Designing a minibinder against a CadC family regulator

The target is a CadC family transcriptional regulator from Enterobacterales, possibly one domain of it.

Target sequence: MTQNPRKLDHHLYGYCIGDNLEFRISPALLVNTLTGISIRLRPTMARLLSYILNHSDERMIEDEKIMRDVFENYGLKCNKQRLWQAINSLKKTLAKCGFSRFIIYRVNNNGFLISNVRIGMLLCYALNSSHLEMFETAKPEKHDQQI

Starting binder: SITEEELRKLFISSNRFHRDRFKRNLKRVKKSKLSGKEKKKLIKRIRKVFILLIKQNIRDFKILLKILQ

This is the structural model for those sequences.
Amino acid sequence: MTQNPRKLDHHLYGYCIGDNLEFRISPALLVNTLTGISIRLRPTMARLLSYILNHSDERMIEDEKIMRDVFENYGLKCNKQRLWQAINSLKKTLAKCGFSRFIIYRVNNNGFLISNVRIGMLLCYALNSSHLEMFETAKPEKHDQQI
Amino acid sequence: SITEEELRKLFISSNRFHRDRFKRNLKRVKKSKLSGKEKKKLIKRIRKVFILLIKQNIRDFKILLKILQ
Repeated sequence: MTQNPRKLDHHLYGYCIGDNLEFRISPALLVNTLTGISIRLRPTMARLLSYILNHSDERMIEDEKIMRDVFENYGLKCNKQRLWQAINSLKKTLAKCGFSRFIIYRVNNNGFLISNVRIGMLLCYALNSSHLEMFETAKPEKHDQQI
Repeated sequence: SITEEELRKLFISSNRFHRDRFKRNLKRVKKSKLSGKEKKKLIKRIRKVFILLIKQNIRDFKILLKILQ
């Protein structure tokens, strides 16, 4: 466990999925850097993909945790059937972006495992969340204005 | 706290990663069995994506520099 979260938080802005896919979290975008295909993701699909990638080194990502953290905490009802349909939709979305390799495995009828792929985190440095909130509430002017 | 010099090093490293991947992908396209016309279209799309990702990195770097003052 790294110690020093107070002064500088690493800002996770995306993931590398295998050699050629990049998922950027905000705005939610899935990009194939070899083919140039890009797909915007709806919020729930982006949360699902983010969650799975963030837990990709776990031996099992439990159904209950996905249903709670991706769906229920955002006001959406979810059961195992809807979770399976969402996972299948995610697989189809990856395939549309040119990534058809089988990487999401069912485990013990209670969870999923990510395997057969390298997952990299794309980080930059940012101040803690309170500092980021101050920045986000500032009017987002562009360079066409003065600084 | 992070210094401006450390932030610049991280920014350079991130851009190098994206540039190196872009170069590798160009080589793969050039070695492919696609027609010359298809290769040109694909290279244009790959370059557009690379530029998009670099512009986002520049935007993020400028934001972080302002926070450091």

Every structure and effect on binding here is a computed estimate, and none has been measured.

1. Binder H18, in helix 1, has no assignable contacts because the starting design cannot be placed reliably on the target. What does H18E do to affinity? Prediction: it increases greatly. A defined complex appears, with E18 forming a salt bridge to target R24. Pairing these opposite charges presumably outweighs the repulsion from nearby target E22. This mutant becomes the parent sequence.

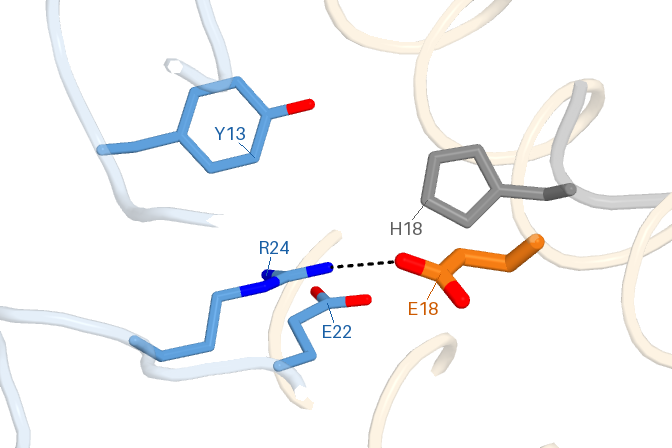
H18E near target Y13, E22 and R24, with the old side chain gray, the new one orange and target residues blue. Throughout, dashed lines are the polar contacts of just the one model drawn; the text counts only contacts that most of the models share.

2. Binder E18 pairs with target R24, binder R28 and I46 rest against target L34, and binder V49 meets target V31, T33 and G36. Is complex formation favored by E18N+R28H+I46S+V49W? Prediction: strongly disfavored. The binder no longer docks reliably. Lost charge, lost hydrophobic contact or tryptophan's bulk could each be responsible, and the parent sequence stays.

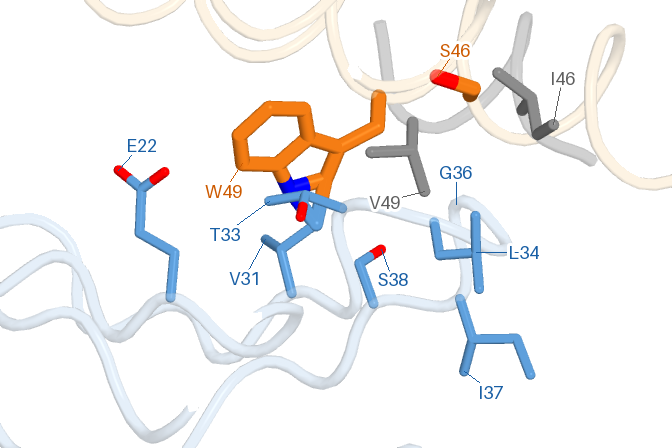
V49W and I46S near target V31, T33, L34 and G36.

3. Binder D60, in helix 2, only grazes target R24 and S26. How would a version with D60Q compare? Prediction: higher affinity. The binder shifts and Q60 lies against target Y13 and C124, where a longer, neutral side chain may fit better. Binder R59 leaves target P27, but binder I2 reaches target Y125, and binder R21 and N25 hydrogen-bond to the target's D19 backbone and N20, respectively. D60Q is carried forward.

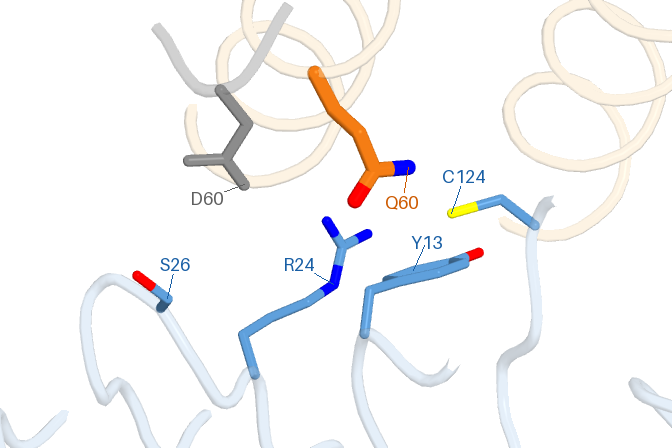
D60Q with target Y13, R24, S26 and C124.

4. Binder V49, in helix 2, sits against target V31, T33 and G36. How would binding shift with V49I? Prediction: it would probably hardly move. Isoleucine meets the same residues, although a few contacts farther along the helix lapse. The site seems to tolerate an extra carbon without rewarding it, so the parent sequence keeps valine.

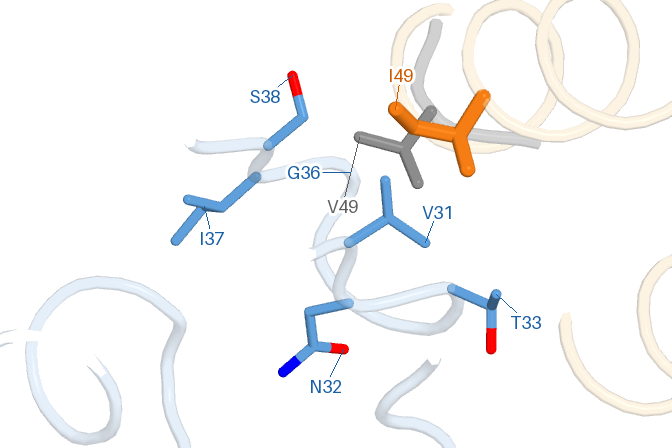
V49I beside target V31, T33 and G36.

5. Binder S13 has no consistent partner, while binder Q56 lies along target R24 and hydrogen-bonds to it. What is the effect of S13A+Q56I on affinity? Prediction: it increases. A13 brushes target L132 and M134, and I56 trades R24 for target P27. Isoleucine plausibly suits proline's nonpolar ring, and alanine may steady helix 1, but their contributions cannot be separated. Both are kept.

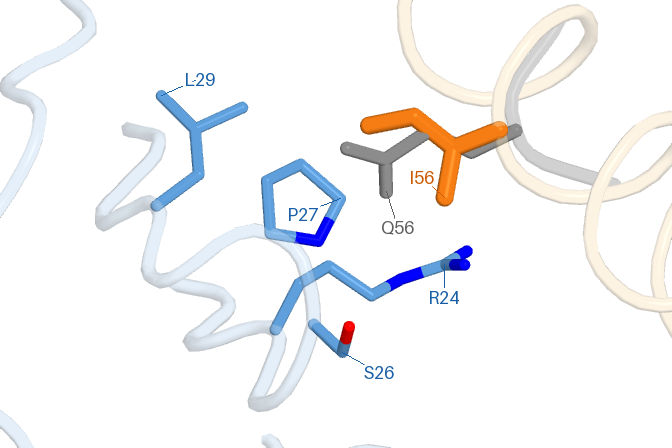
Q56I with target R24, S26, P27 and L29.

6. Binder L53, in helix 2, nestles among E22, R24 and V31 on the target's strands. Does L53F favor or disfavor the complex? Prediction: it strongly disfavors it. No dependable binding arrangement remains. The rigid ring is probably too large for the space leucine fills, so L53 stays.

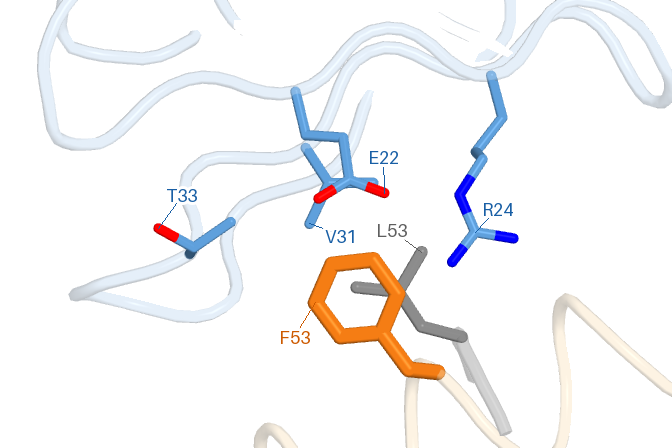
L53F among target E22, R24, V31 and T33.

7. Binder R16, L34 and I67 make no lasting target contact, and binder L42 leans on target T35. How would a mutant with R16K+L34K+L42Q+I67K compare? Prediction: higher affinity. Q42 hydrogen-bonds to the backbone of target L34, while the new lysines have no regular partners. Binder L10, S14 and F17 now meet target H131, though binder S14 loses its bond to target Y13. The backbone bond may help, as may a more polar surface, but no change is isolated. All four enter the parent sequence.

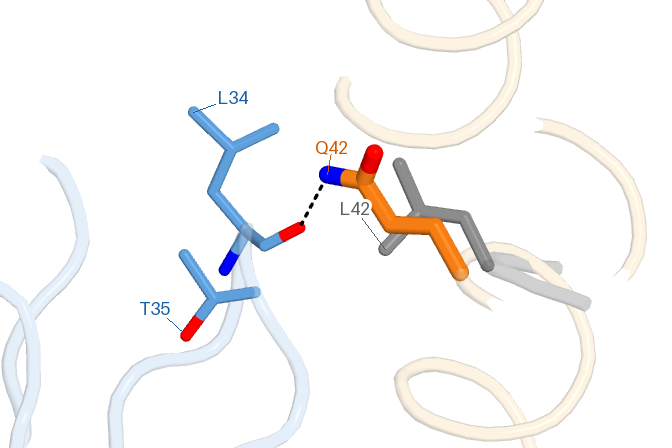
L42Q beside target L34 and T35.

8. Binder N25, in helix 1, hydrogen-bonds to target N20 and T33, including the T33 backbone, and touches target L34. What happens to binding with N25F? Prediction: it would likely weaken sharply. The binder loses its defined position. Phenylalanine cannot replace the amide's hydrogen bonds and may crowd these loops, so N25 is retained.

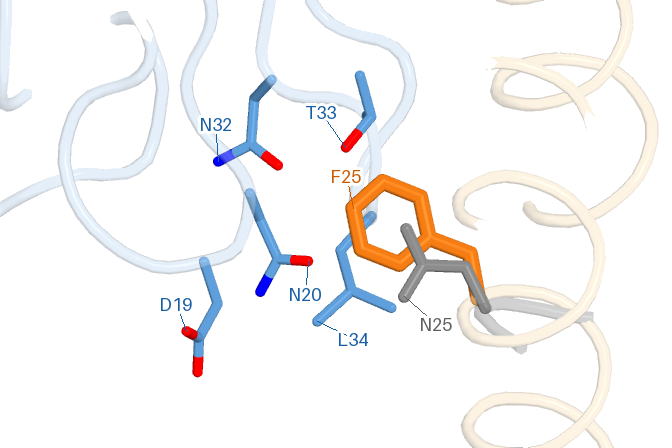
N25F overlaid on the parent sequence's pose, near target N20, T33 and L34.

9. Binder R45, in helix 2, lies over target G36. How does R45H affect affinity? Prediction: it decreases greatly. Histidine only skims target T35 and G36, and binder N25, R28 and I46 each lose a contact. Arginine's long, flexible chain may cover the glycine in a way a short ring cannot. The change is dropped.

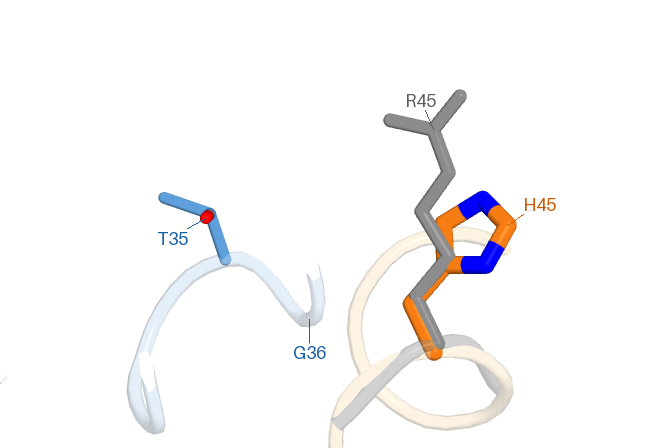
R45H next to target T35 and G36.

10. Binder R45 again starts against target G36. Is complex formation helped or hindered by R45Y? Prediction: strongly hindered. Tyrosine also makes only glancing contact with target T35 and G36. The binder gains contacts with target A126 and L122 but loses some with Y125 and H131. A larger ring is evidently no substitute, suggesting that arginine's flexibility or charge matters. R45 remains.

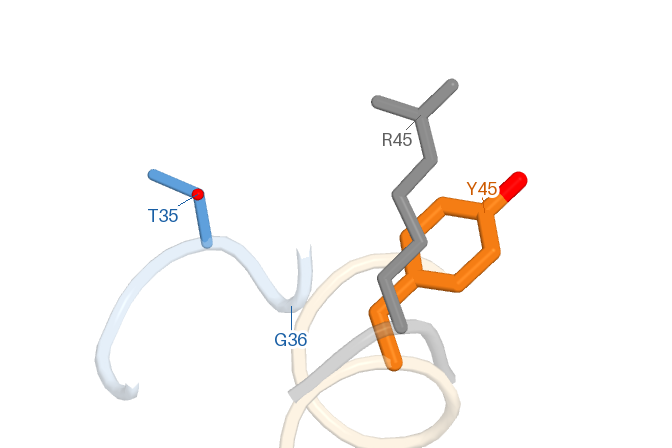
R45Y next to target T35 and G36.

11. Binder R21 forms a salt bridge with target E22 and both touches and hydrogen-bonds to target T33, while binder R28 meets target L34. How would R21K+R28N compare with the parent sequence? Prediction: lower affinity. K21 keeps the salt bridge but loses the hydrogen bond, and N28 has no stable partner. Helix 1 also slips off target H131, despite new contacts elsewhere. Either arginine's reach could matter, and both stay.

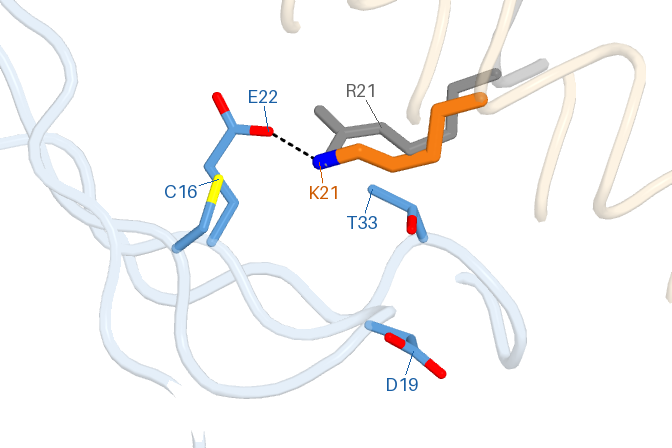
R21K with target C16, D19, E22 and T33.

12. Binder Q42 hydrogen-bonds to the backbone of target L34. Which way would Q42S move binding? Prediction: it would likely become much weaker. S42 makes no persistent contact, and binder R21 loses its bond to target T33 amid other rearrangements. Serine is polar but probably too short to span the gap. Q42 is kept.

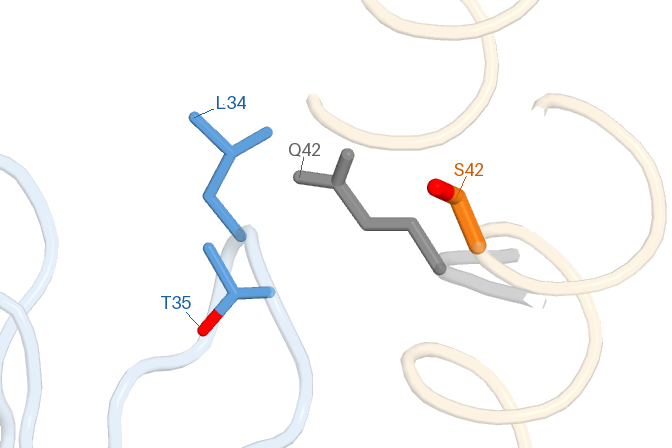
Q42S beside target L34 and T35.

13. Binder N25 links target N20 and T33 through hydrogen bonds and touches target L34. What does N25T do to affinity? Prediction: it decreases greatly. Threonine keeps only the L34 contact. Since both a bulky ring and a small hydroxyl side chain fare poorly, the site seems to need the amide's reach and bonding geometry. The parent sequence stands.

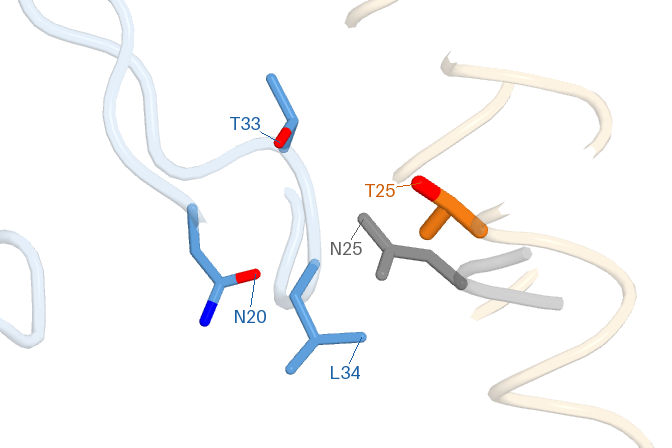
N25T near target N20, T33 and L34.

14. Binder R59, in helix 2, now has no regular target partner. Is the complex favored or disfavored by R59P? Prediction: strongly disfavored. Proline has no partner either, yet the binder shifts, and its F17 leaves target H131 and L132. Lacking a backbone NH, proline probably distorts the helix, with consequences across the interface. It is not adopted.

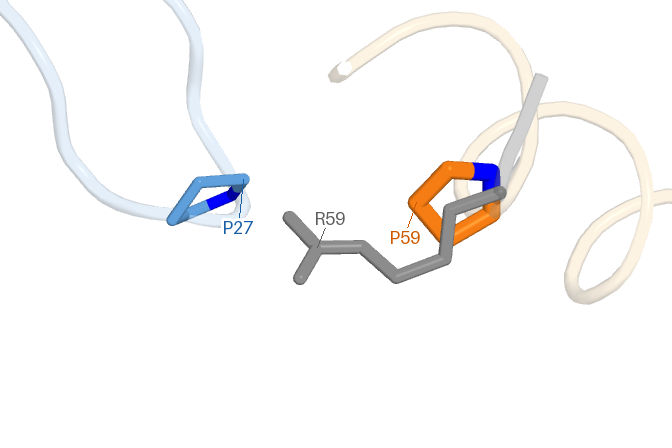
R59P near target P27.

15. Binder L52 rests on target L29, and binder L53 on target E22, R24 and V31. Where would L52M+L53I rank against the parent sequence? Prediction: lower affinity. M52 still meets L29, but I53 only brushes its surroundings. Isoleucine branches closer to the backbone and may fill this site less well, though methionine could share responsibility. Both leucines stay.

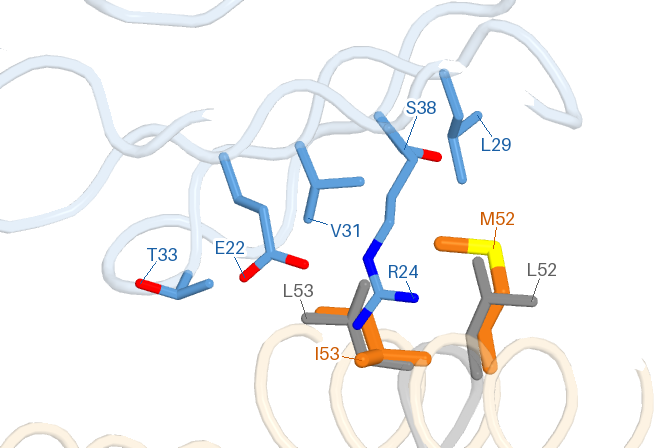
L53I and L52M with target E22, R24, L29 and V31.

16. Binder A13 lightly touches target H131, and binder N57 hydrogen-bonds to target R24. How would binding respond to A13V+N57S? Prediction: it would likely weaken greatly. V13 meets target L132 and S57 keeps the R24 bond, so the local contacts do not explain the drop. Binder S14 and F17 do lose target H131, perhaps because valine displaces helix 1. Neither change is kept.

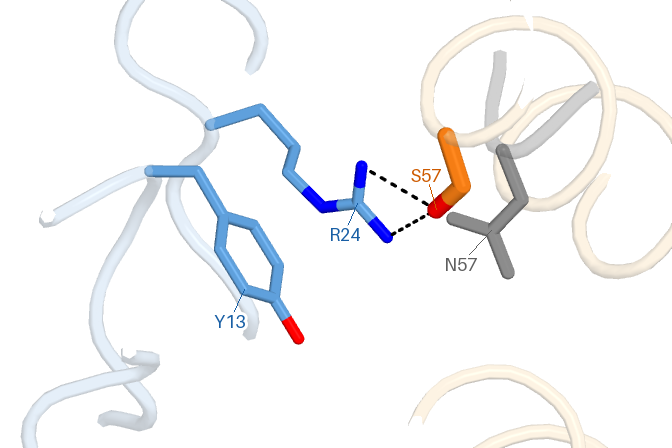
N57S near target Y13 and R24.

17. Binder I46, in helix 2, covers target L34 and T35. What is the effect of I46V on affinity? Prediction: it decreases. Valine retains L34 but loses T35, and contacts around the binder's N-terminal end reshuffle. Isoleucine's extra carbon appears to help span this target loop, so I46 remains.

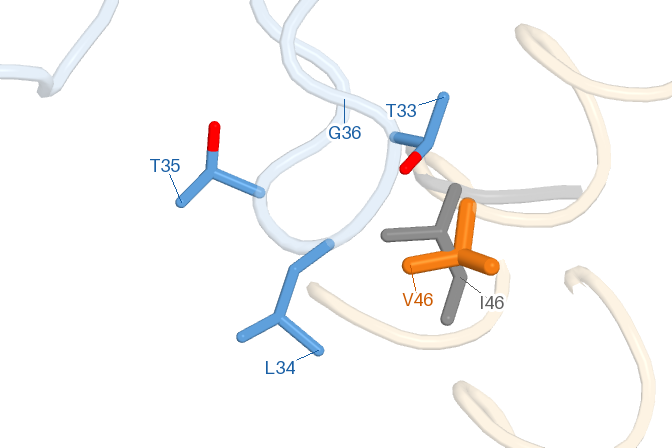
I46V beside target T33, L34, T35 and G36.

18. Binder V49 contacts target V31, T33 and G36, and binder L52 contacts target L29. Does V49E+L52P favor complex formation? Prediction: it strongly disfavors it. No trustworthy docked structure emerges. A charge against a largely nonpolar patch or a proline within helix 2 could each account for this. The parent sequence is unchanged.

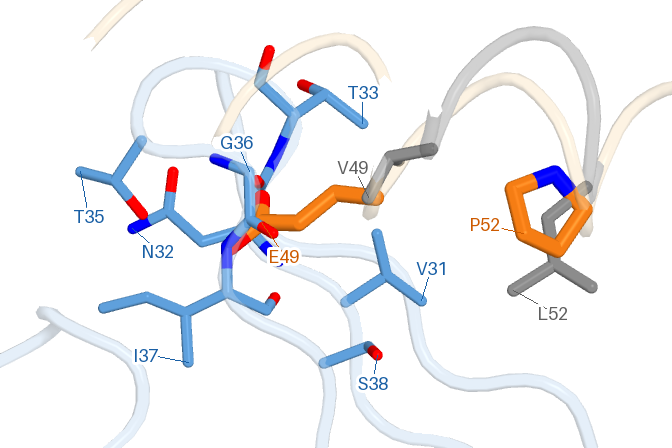
V49E and L52P overlaid on the parent sequence's pose, near target V31, T33 and G36.

19. Binder E18 pairs with target R24, close to target E22. How would a version with E18D compare? Prediction: much lower affinity. The salt bridge survives, but the binder shifts and loses contacts with target Y125, H131 and C16. The shorter acid may pull helix 1 out of position to reach R24. E18 stays.

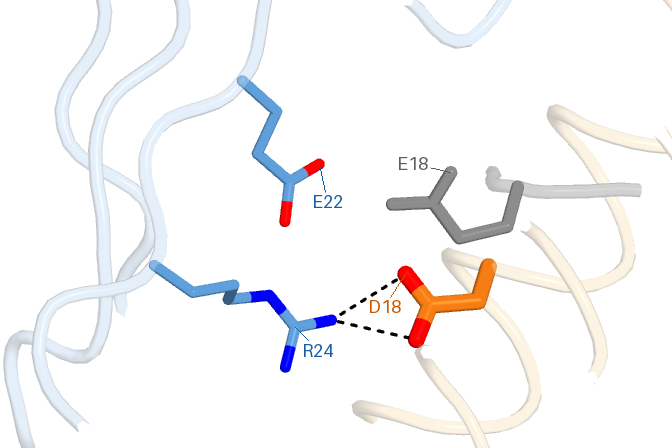
E18D with target E22 and R24.

The best design overall is mutant 7, which combines S13A+R16K+H18E+L34K+L42Q+Q56I+D60Q+I67K. Its modelled interface is well defined, and it is predicted to bind far better than the starting binder.

Final binder: SITEEELRKLFIASNKFERDRFKRNLKRVKKSKKSGKEKKKQIKRIRKVFILLIKINIRQFKILLKKLQ

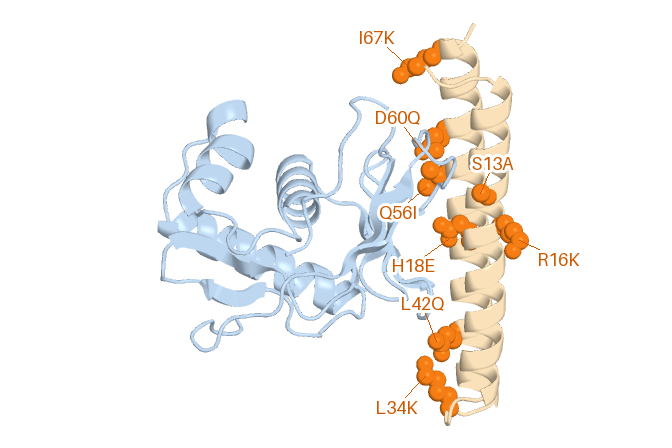
The whole final complex, with the target pale blue, the binder pale orange and side chains that differ from the start as orange spheres.

What does this target want? On binder helix 1, the predictions favor polar side chains of the right length: E18 for target R24, R21 for target E22 and T33, and N25 for target N20 and T33. Binder L10, S14 and F17 gather around target H131, a contact often lost in lower-ranked mutants.

On helix 2, they favor aliphatic side chains of fitting size: I46 against target L34 and T35, valine or isoleucine at 49 and leucine at 53 against target V31, and, less certainly, L52 and I56 against target L29 and P27. Long polar residues flank these, with binder Q42 reaching the target's L34 backbone, binder R45 covering target G36 and binder Q60 meeting target Y13.

The predictions argue against rings at binder positions 25, 45 and 53, shorter side chains at 18, 42 and 46, and proline within helix 2, even where it has no target contact.